# Nanobody swaps at the interface with Pcc1

The target is the transcription factor Pcc1 from leotiomyceta.

Target sequence: MAIDASQSDFPCSLVIHVPLLDQRLASIAMRALQVDAELSPLVRREFALVSPGAVNGQTIEGDDGFQDIHKTVLRTQYHATTNRMLRVAVNGFIESLGVVLQVVGELDEDILHSGS

Starting nanobody, numbered sequentially rather than by an antibody scheme: EVQLVESGGGLVQPGGSLTLSCAASGFTSSIFTTAWYRQAPGKKRELVAGIYINGTTKYADSVKGRFTISRDNAKNSVYLQMNSLRAEDTAVYYCAAFKIYFVTPEKIDYWGQGTLVTVSS

Structure prediction before any mutation:
Amino acid sequence: MAIDASQSDFPCSLVIHVPLLDQRLASIAMRALQVDAELSPLVRREFALVSPGAVNGQTIEGDDGFQDIHKTVLRTQYHATTNRMLRVAVNGFIESLGVVLQVVGELDEDILHSGS
Amino acid sequence: EVQLVESGGGLVQPGGSLTLSCAASGFTSSIFTTAWYRQAPGKKRELVAGIYINGTTKYADSVKGRFTISRDNAKNSVYLQMNSLRAEDTAVYYCAAFKIYFVTPEKIDYWGQGTLVTVSS
């Protein structure tokens, strides 16, 4: 069976877990980062929303286990051909994340503040 | 090791005010997000307010305009100023700290033991 060369050629990997405060913010951040500048063909990126308990292997105690509003962590996995490419991708991610966090905060603050 | 210690809870009348404090110690790197959660009896834990490493804040709709989160980096502490308290604000309030990790972490979230806030006549 032919092996997908892009997957076997991407031996360097790293997972970043970004804890956001609620599922809506995590979803907005993911979509914003998905639209961000294209990555080099030497790098692959995968996003998922997960709960803090899923990251730690724990279940949050409470009356309901059905509310996925706890998916507040943006999980980003990078695969790259070299560690240098991985570092470049991660640095770009951190820069983009800073911009996204500022936009999210300004939108929330605009709702609270009237007039300026 | 890593510790989060809440204080400032208590009994208060409706319309009153309280300030909660959370002192963090033992962290070897910057905390990405610090937040207050609360849990009333029979309810699920919910976000109240949070502050990101860049100073950006977030509030639950139910507390906007009444609660203010702030941070003192020199004291490694986070505060929740609670004004115009209502009976529905009665809950155990938890301080939580979250770190960003670039490798599989042993633990992404850290929690305090909680402080009880009771709003009643």

All structures and binding changes described here are computational predictions, not experimental observations.

## Contacts across the three binding loops

Q: Binder A35 grazes target L21, while F102 in CDR3 rests on target L14, I16, V90 and I94. In what direction, if any, would A35Y with F102W move binding?

A: Downward, by prediction, so the starting design is kept. The mutant cannot be placed reliably on the target, leaving its contacts unknown. Both swaps add bulk and may crowd the interface, but neither can be blamed alone.

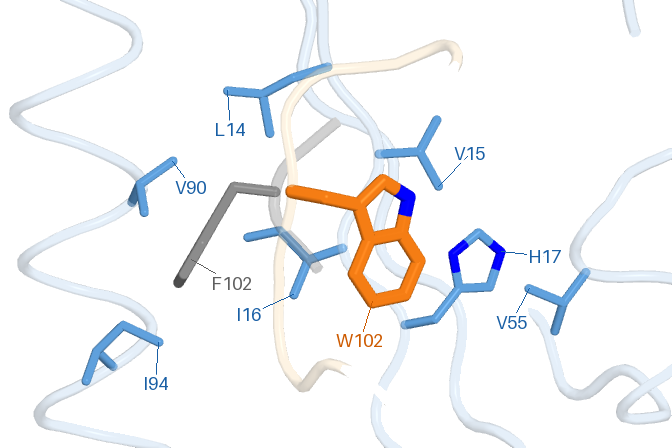
F102W is shown with the old side chain in gray, the new one in orange, and target residues including L14, I16, V90 and I94 in blue. Only one of the repeated predictions is pictured each time, with dashes for its possible hydrogen bonds; the text counts only contacts that most of the models share.

Q: Binder G50 in CDR2 lightly contacts target L21, and D109 in CDR3 hydrogen-bonds to target N56. Will the target be bound less tightly after G50Q and D109N?

A: Yes, less tightly in the model, and both swaps are dropped. No dependable complex emerges. Glutamine may need room that glycine does not, or asparagine may be a poorer partner for N56.

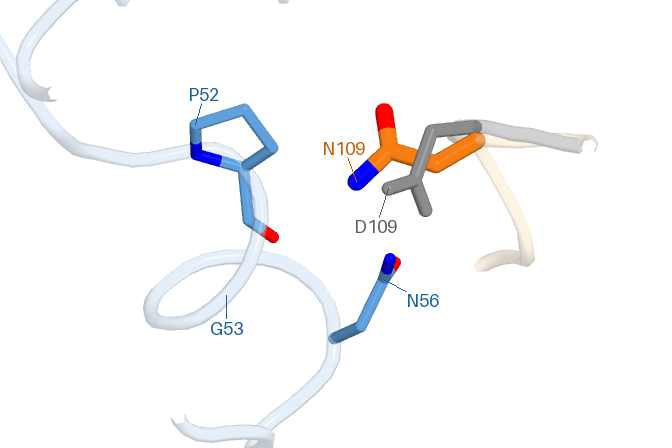
D109N is overlaid on the earlier design's bound position, beside target P52, G53 and N56.

Q: Binder Y52 in CDR2 lies against target L20, L21 and L101, while K107 in CDR3 just reaches target N56. How, do Y52D and K107L change binding?

A: They erode predicted binding and are discarded. The mutant's placement is uncertain. Trading an aromatic ring for a charge among three leucines is a plausible cost, although K107L may contribute.

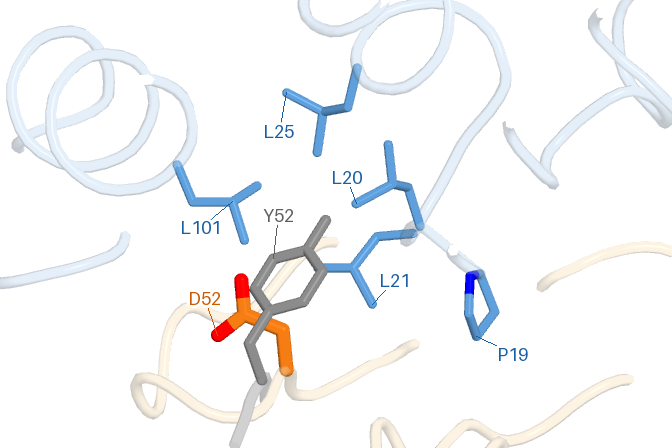
Y52D is shown with target P19, L20, L21, L25 and L101.

Q: In CDR2, T57 skims target G105, D108 and E109. Its neighbor K58 lies along target L21 and L25 and forms salt bridges with target D22 and D108. Would T57R with K58N be a gain or a loss for binding?

A: A predicted loss, so neither is kept. There is no trustworthy structure to inspect. Asparagine lacks lysine's reach and charge, and an arginine next door may be unable to stand in for it.

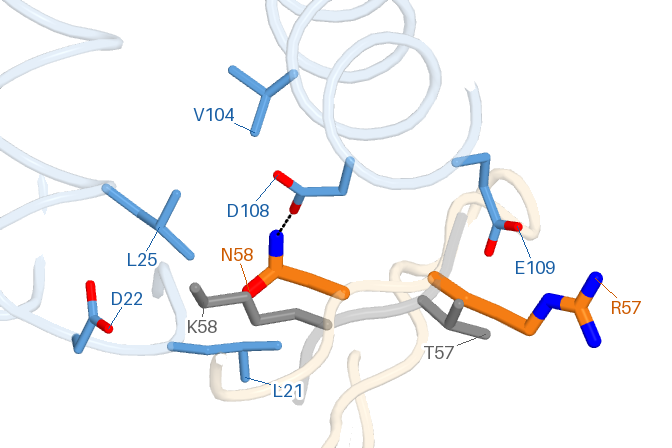
T57R and K58N are shown with target residues including L21, D22, L25 and D108.

Q: Binder I108 in CDR3 nestles against target H17, P52, V55 and V73, and its backbone hydrogen-bonds to target N56. Does I108L impair binding?

A: Yes, binding is predicted to suffer, and isoleucine stays. The new contacts are unresolved. Because the two side chains match in size and are both nonpolar, the result suggests that branching shape matters here.

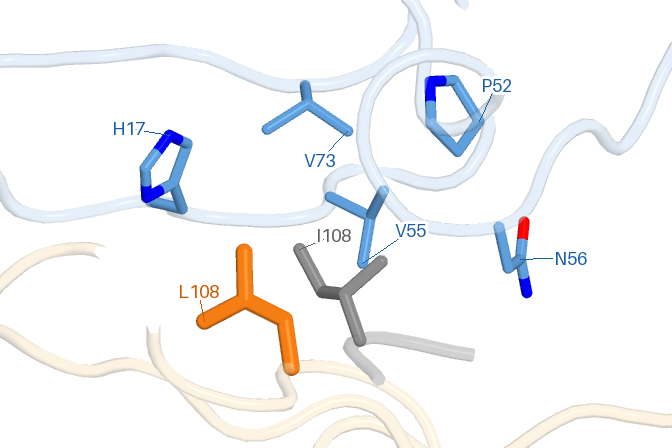
I108L is shown among target H17, P52, V55, N56 and V73.

Q: Binder F98 in CDR3 sits against target P19. Does F98S improve complementarity at the interface?

A: No, computed binding worsens, and the swap is set aside. The model settles on no reliable arrangement. Aromatic rings often stack well on proline, and a small polar serine probably cannot supply that surface.

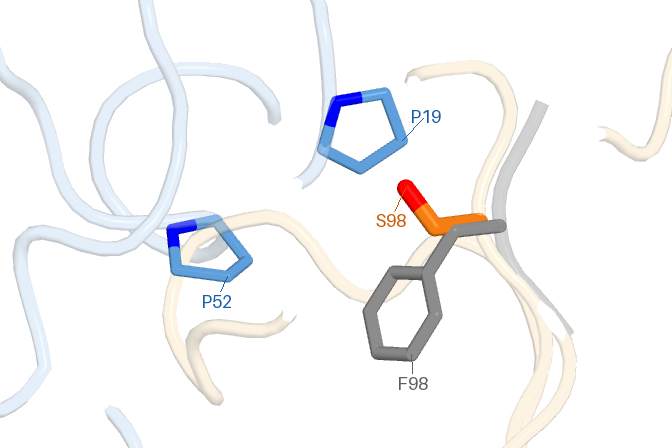
F98S is superimposed on the earlier design's bound position, near target P19 and P52.

Q: Binder I51 in CDR2 has no lasting contact with the target. In what direction, if any, would I51P move binding?

A: Downward in the prediction, so I51 remains. Contacts do not explain this, and the mutant's binding geometry is uncertain. Proline restricts the backbone and removes a hydrogen-bond donor, which might disturb the support for neighboring Y52.

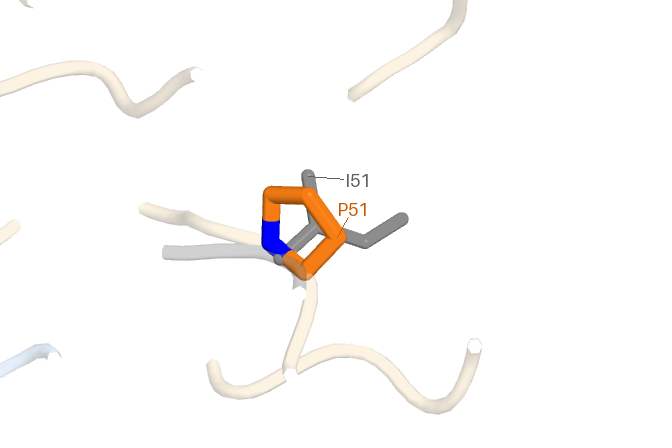
I51P is shown with no target residue close enough to be drawn.

Q: In CDR3, I100 leans on target strand residues I16 and V18, and D109 hydrogen-bonds to target N56. Will the target be bound less tightly after I100N and D109E?

A: Yes, weaker binding is expected, and the pair is rejected. The complex cannot be modelled with confidence. Asparagine may suit the nonpolar patch poorly, or the longer glutamate may misalign with N56.

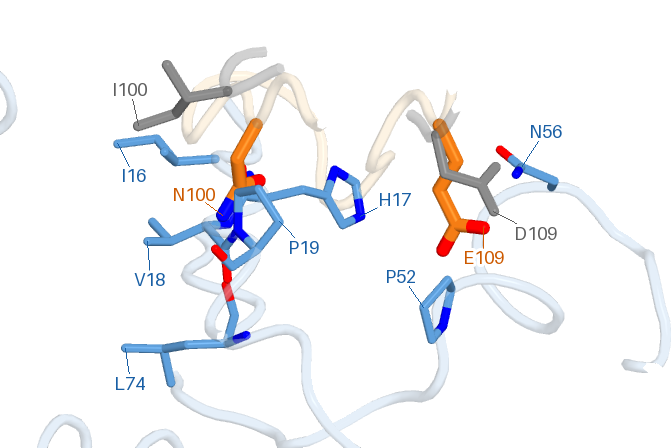
I100N and D109E are overlaid on the earlier design's bound position, with target residues including I16, V18 and N56.

Q: Binder F32 in CDR1 contacts V18 and P19 on a target strand and L97 and L101 on a target helix. How, briefly, does F32G change binding?

A: It erodes modelled binding, so phenylalanine is retained. No firm placement is found. Removing the ring probably empties a hydrophobic space between strand and helix, and glycine may also loosen the loop.

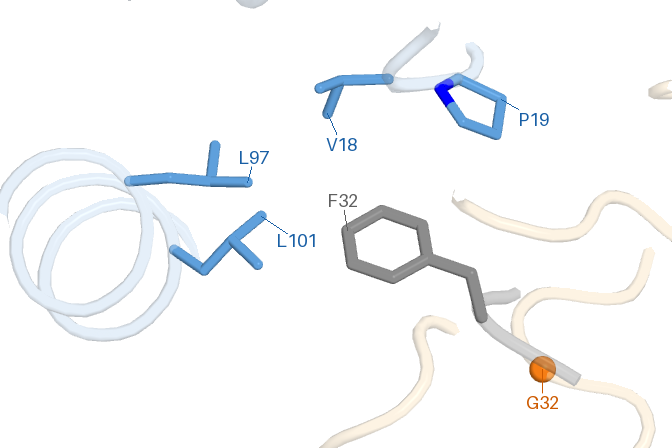
F32G is shown with target V18, P19, L97 and L101.

Q: Binder T56 in CDR2 brushes target helix residues L101, Q102 and G105. Would T56R be a gain or a loss for binding?

A: A computed loss, and the starting nanobody is still the best design so far. Where the mutant sits is unclear. A long, charged arginine may be hard to accommodate so near the helix.

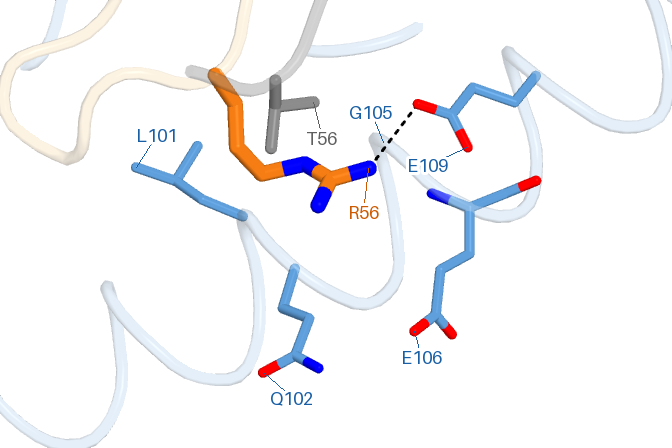
T56R is shown beside target residues including L101, Q102 and G105.

Q: Binder T33 in CDR1 hydrogen-bonds to the backbone of target P19 and rests on target L21. Does T33I impair binding?

A: No, it greatly improves predicted binding, and this mutant becomes the best design so far. I33 gives up the hydrogen bond and presses against target L20 and L21, while binder I100 loses its contact with target I16. Covering the two loop leucines with a larger nonpolar side chain apparently outweighs both losses.

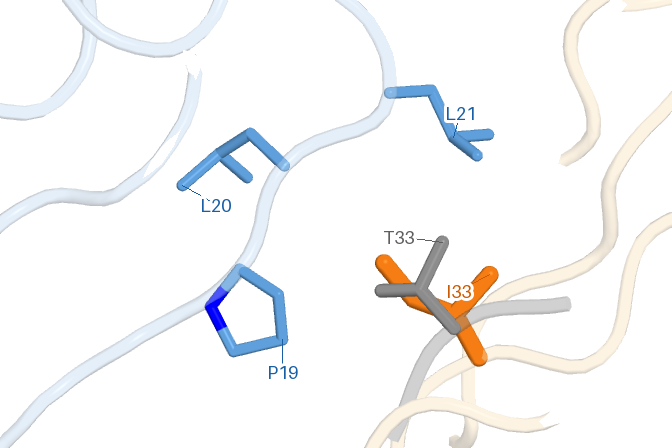
T33I is shown with target P19, L20 and L21.

## CDR3 and the target strand around H17

Q: Binder P105 makes no consistent target contact in the design carrying T33I. Does P105N improve complementarity at the interface?

A: No, binding is predicted to worsen, so proline stays. N105 makes no consistent contact either, so contacts offer no explanation. Proline's rigidity may help hold CDR3 in shape.

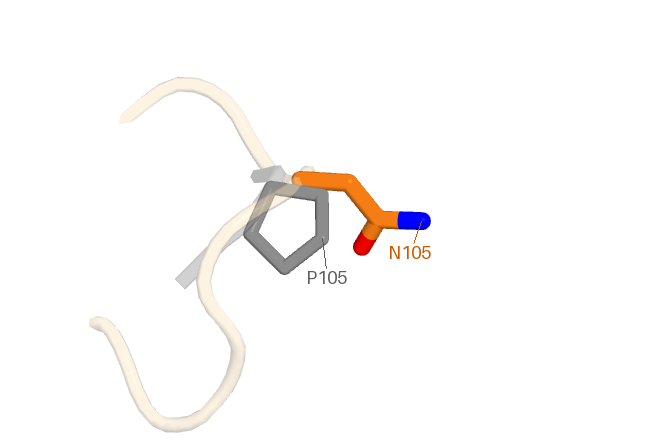
P105N is shown with no target residue near enough to be drawn.

Q: Binder Y101 pairs with target H17 through a hydrogen bond between their backbones. In what direction, if any, would Y101N move binding?

A: Upward, by prediction, and Y101N joins T33I in the best design so far. N101 keeps the backbone pairing and adds a hydrogen bond to H17. A short polar side chain seems better placed than a long aromatic one to engage this histidine.

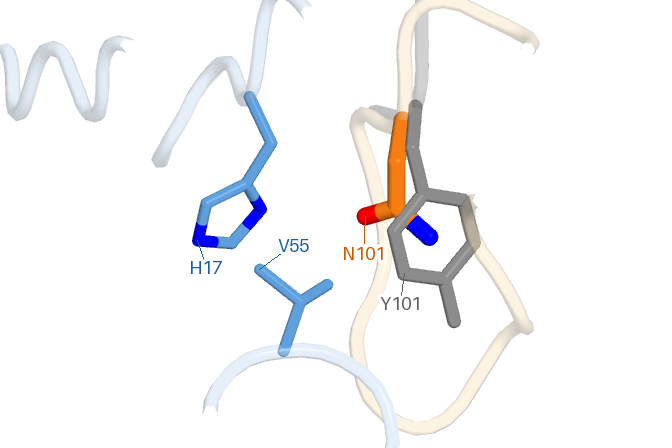
Y101N is shown beside target H17 and V55.

Q: Binder N101 now hydrogen-bonds to target H17 through both backbone and side chain, while T104 only grazes target V55. Will the target be bound less tightly after N101T and T104D?

A: No, more tightly in the model, and both swaps are carried forward with T33I. T101 preserves the bonds to H17, and D104 forms a salt bridge with target R75. Binder E106 gains a backbone pairing with target V55, while binder I108 loses contact with H17. The new charge pair is a likely source of the gain, although neither swap is tested alone.

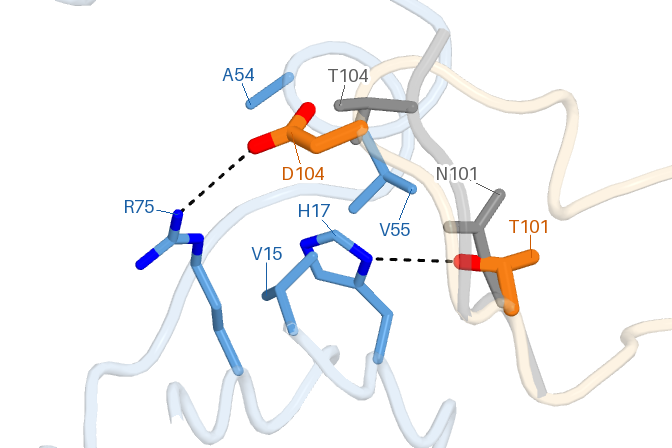
N101T and T104D are shown with target residues including H17, V55 and R75.

## CDR1 and CDR2 beside the target's leucines

Q: Binder I53 in CDR2 has no persistent contact with the target. How, does I53V change binding?

A: It leaves predicted binding about as it is, so the best design so far keeps I53. Valine makes only glancing contact with target L101. Trimming a nonpolar side chain at the fringe of the interface probably changes little.

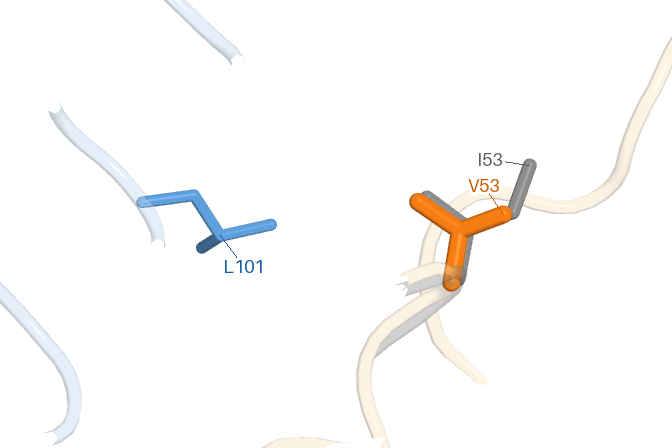
I53V is shown near target L101.

Q: In the best design so far, binder I33 lies against target P19, L20 and L21. Would I33E be a gain or a loss for binding?

A: A predicted loss, and isoleucine is kept. E33 holds on to P19 alone, and binder F32 loses its contacts with target V18, P19 and L97. Binder Y52 gains a hydrogen bond to the backbone of target L20, and binder F98 reaches L21, without making up the difference. A charge likely suits this leucine patch poorly, in keeping with isoleucine also outranking polar threonine.

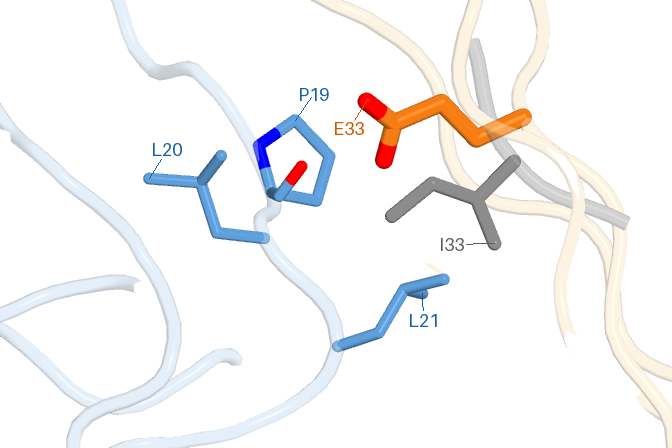
I33E is shown with target P19, L20 and L21.

## CDR3 around target V55 and N56

Q: Binder T101 has backbone and side-chain hydrogen bonds to target H17, and P105 now skims target V55, N56 and G57. Do T101Y and P105F impair binding?

A: Yes, predicted binding is severely impaired, and neither is adopted. Y101 keeps the backbone pairing and lies against H17 and V55, but the side-chain hydrogen bond is gone. F105 finds no stable contact, and binder K58 loses its salt bridge with target D108. Both swaps may contribute, since tyrosine at 101 and the removal of proline at 105 each fare worse in earlier single comparisons.

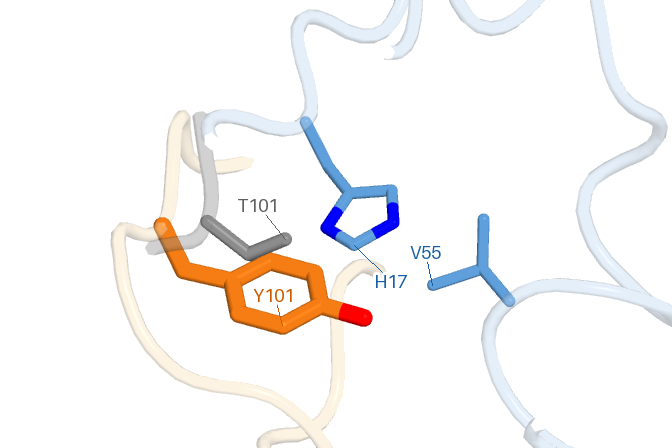
T101Y is shown beside target H17 and V55.

Q: Binder E106 pairs backbone to backbone with target V55. Binder I108 contacts target P19, P52, V55 and V73, and its backbone bonds to target N56. Do E106Q and I108M improve complementarity?

A: No, modelled binding worsens, and both are dropped. Q106 loses the pairing and merely brushes N56. M108 contacts target H17, P19, V55 and V73 but gives up P52 and the N56 bond.

Elsewhere, binder K58 gains packing against target D22 and binder F102 against target V90, while binder N54 leaves target L101. The salt bridges from K58 to target D108 and from D104 to target R75 also break. The swaps may shift how the binder sits, though their effects cannot be separated.

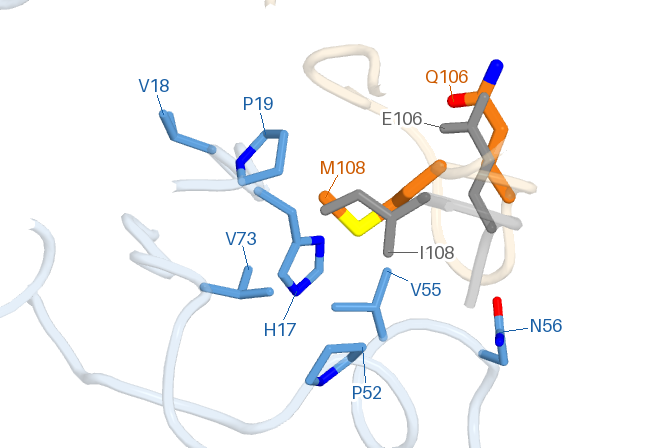
E106Q and I108M are shown with target residues including H17, P19, P52, V55, N56 and V73.

Q: Binder V103 lightly touches target V15 and H17, and D109 hydrogen-bonds to target N56. In what direction, if any, would V103W with D109E move binding?

A: Downward, as computed, so the best design so far stands. W103 settles against target L14, while E109 has no lasting target contact. Binder I33 loses target P19, D104 loses its salt bridge with target R75, and E106 loses its backbone bond to target V55. The bulky ring may displace CDR3, or the longer acid may release its hold on N56.

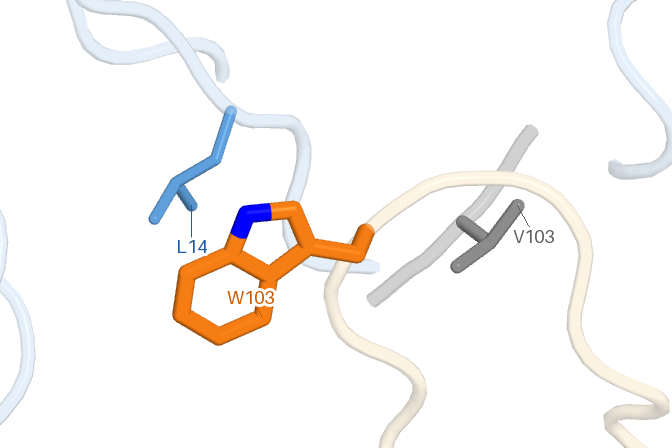
V103W is shown beside target L14.

## The whole interface

The best design overall carries T33I, Y101T and T104D. Its interface is modelled with confidence, and it is predicted to bind far better than the starting nanobody.

Final sequence: EVQLVESGGGLVQPGGSLTLSCAASGFTSSIFITAWYRQAPGKKRELVAGIYINGTTKYADSVKGRFTISRDNAKNSVYLQMNSLRAEDTAVYYCAAFKITFVDPEKIDYWGQGTLVTVSS

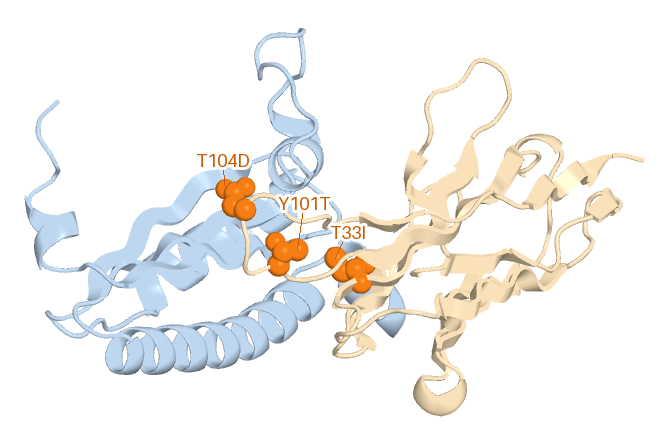
The whole final complex is shown with the target in pale blue, the binder in pale orange, and side chains that differ from the start as orange spheres.

Over target V18 to L21 and the nearby helix bearing L97 and L101, the predictions favor hydrophobic and aromatic side chains. Single swaps support binder F32, I33 and F98, while the case for Y52 and I100 rests on their contacts and on paired swaps. At the edge of this patch, a long, positive side chain such as binder K58 appears well suited to target D22 and D108.

Along CDR3, the predictions favor a short polar residue, threonine or asparagine, at 101 to hydrogen-bond with target H17, and isoleucine at 108 against target P52, V55 and V73. Aspartates at 104 and 109 meet target R75 and N56, respectively, although neither is tested alone.

The predictions argue against putting charges on the leucine patch, removing the rings at binder positions 32 and 98, and placing arginine at 56. Mutants that add bulk at 35, 50 or 103 also fare worse, each alongside another swap. Binder I51 and P105 are best left in place despite having little or no target contact, since adding or removing proline there weakens predicted binding, possibly by changing loop shape.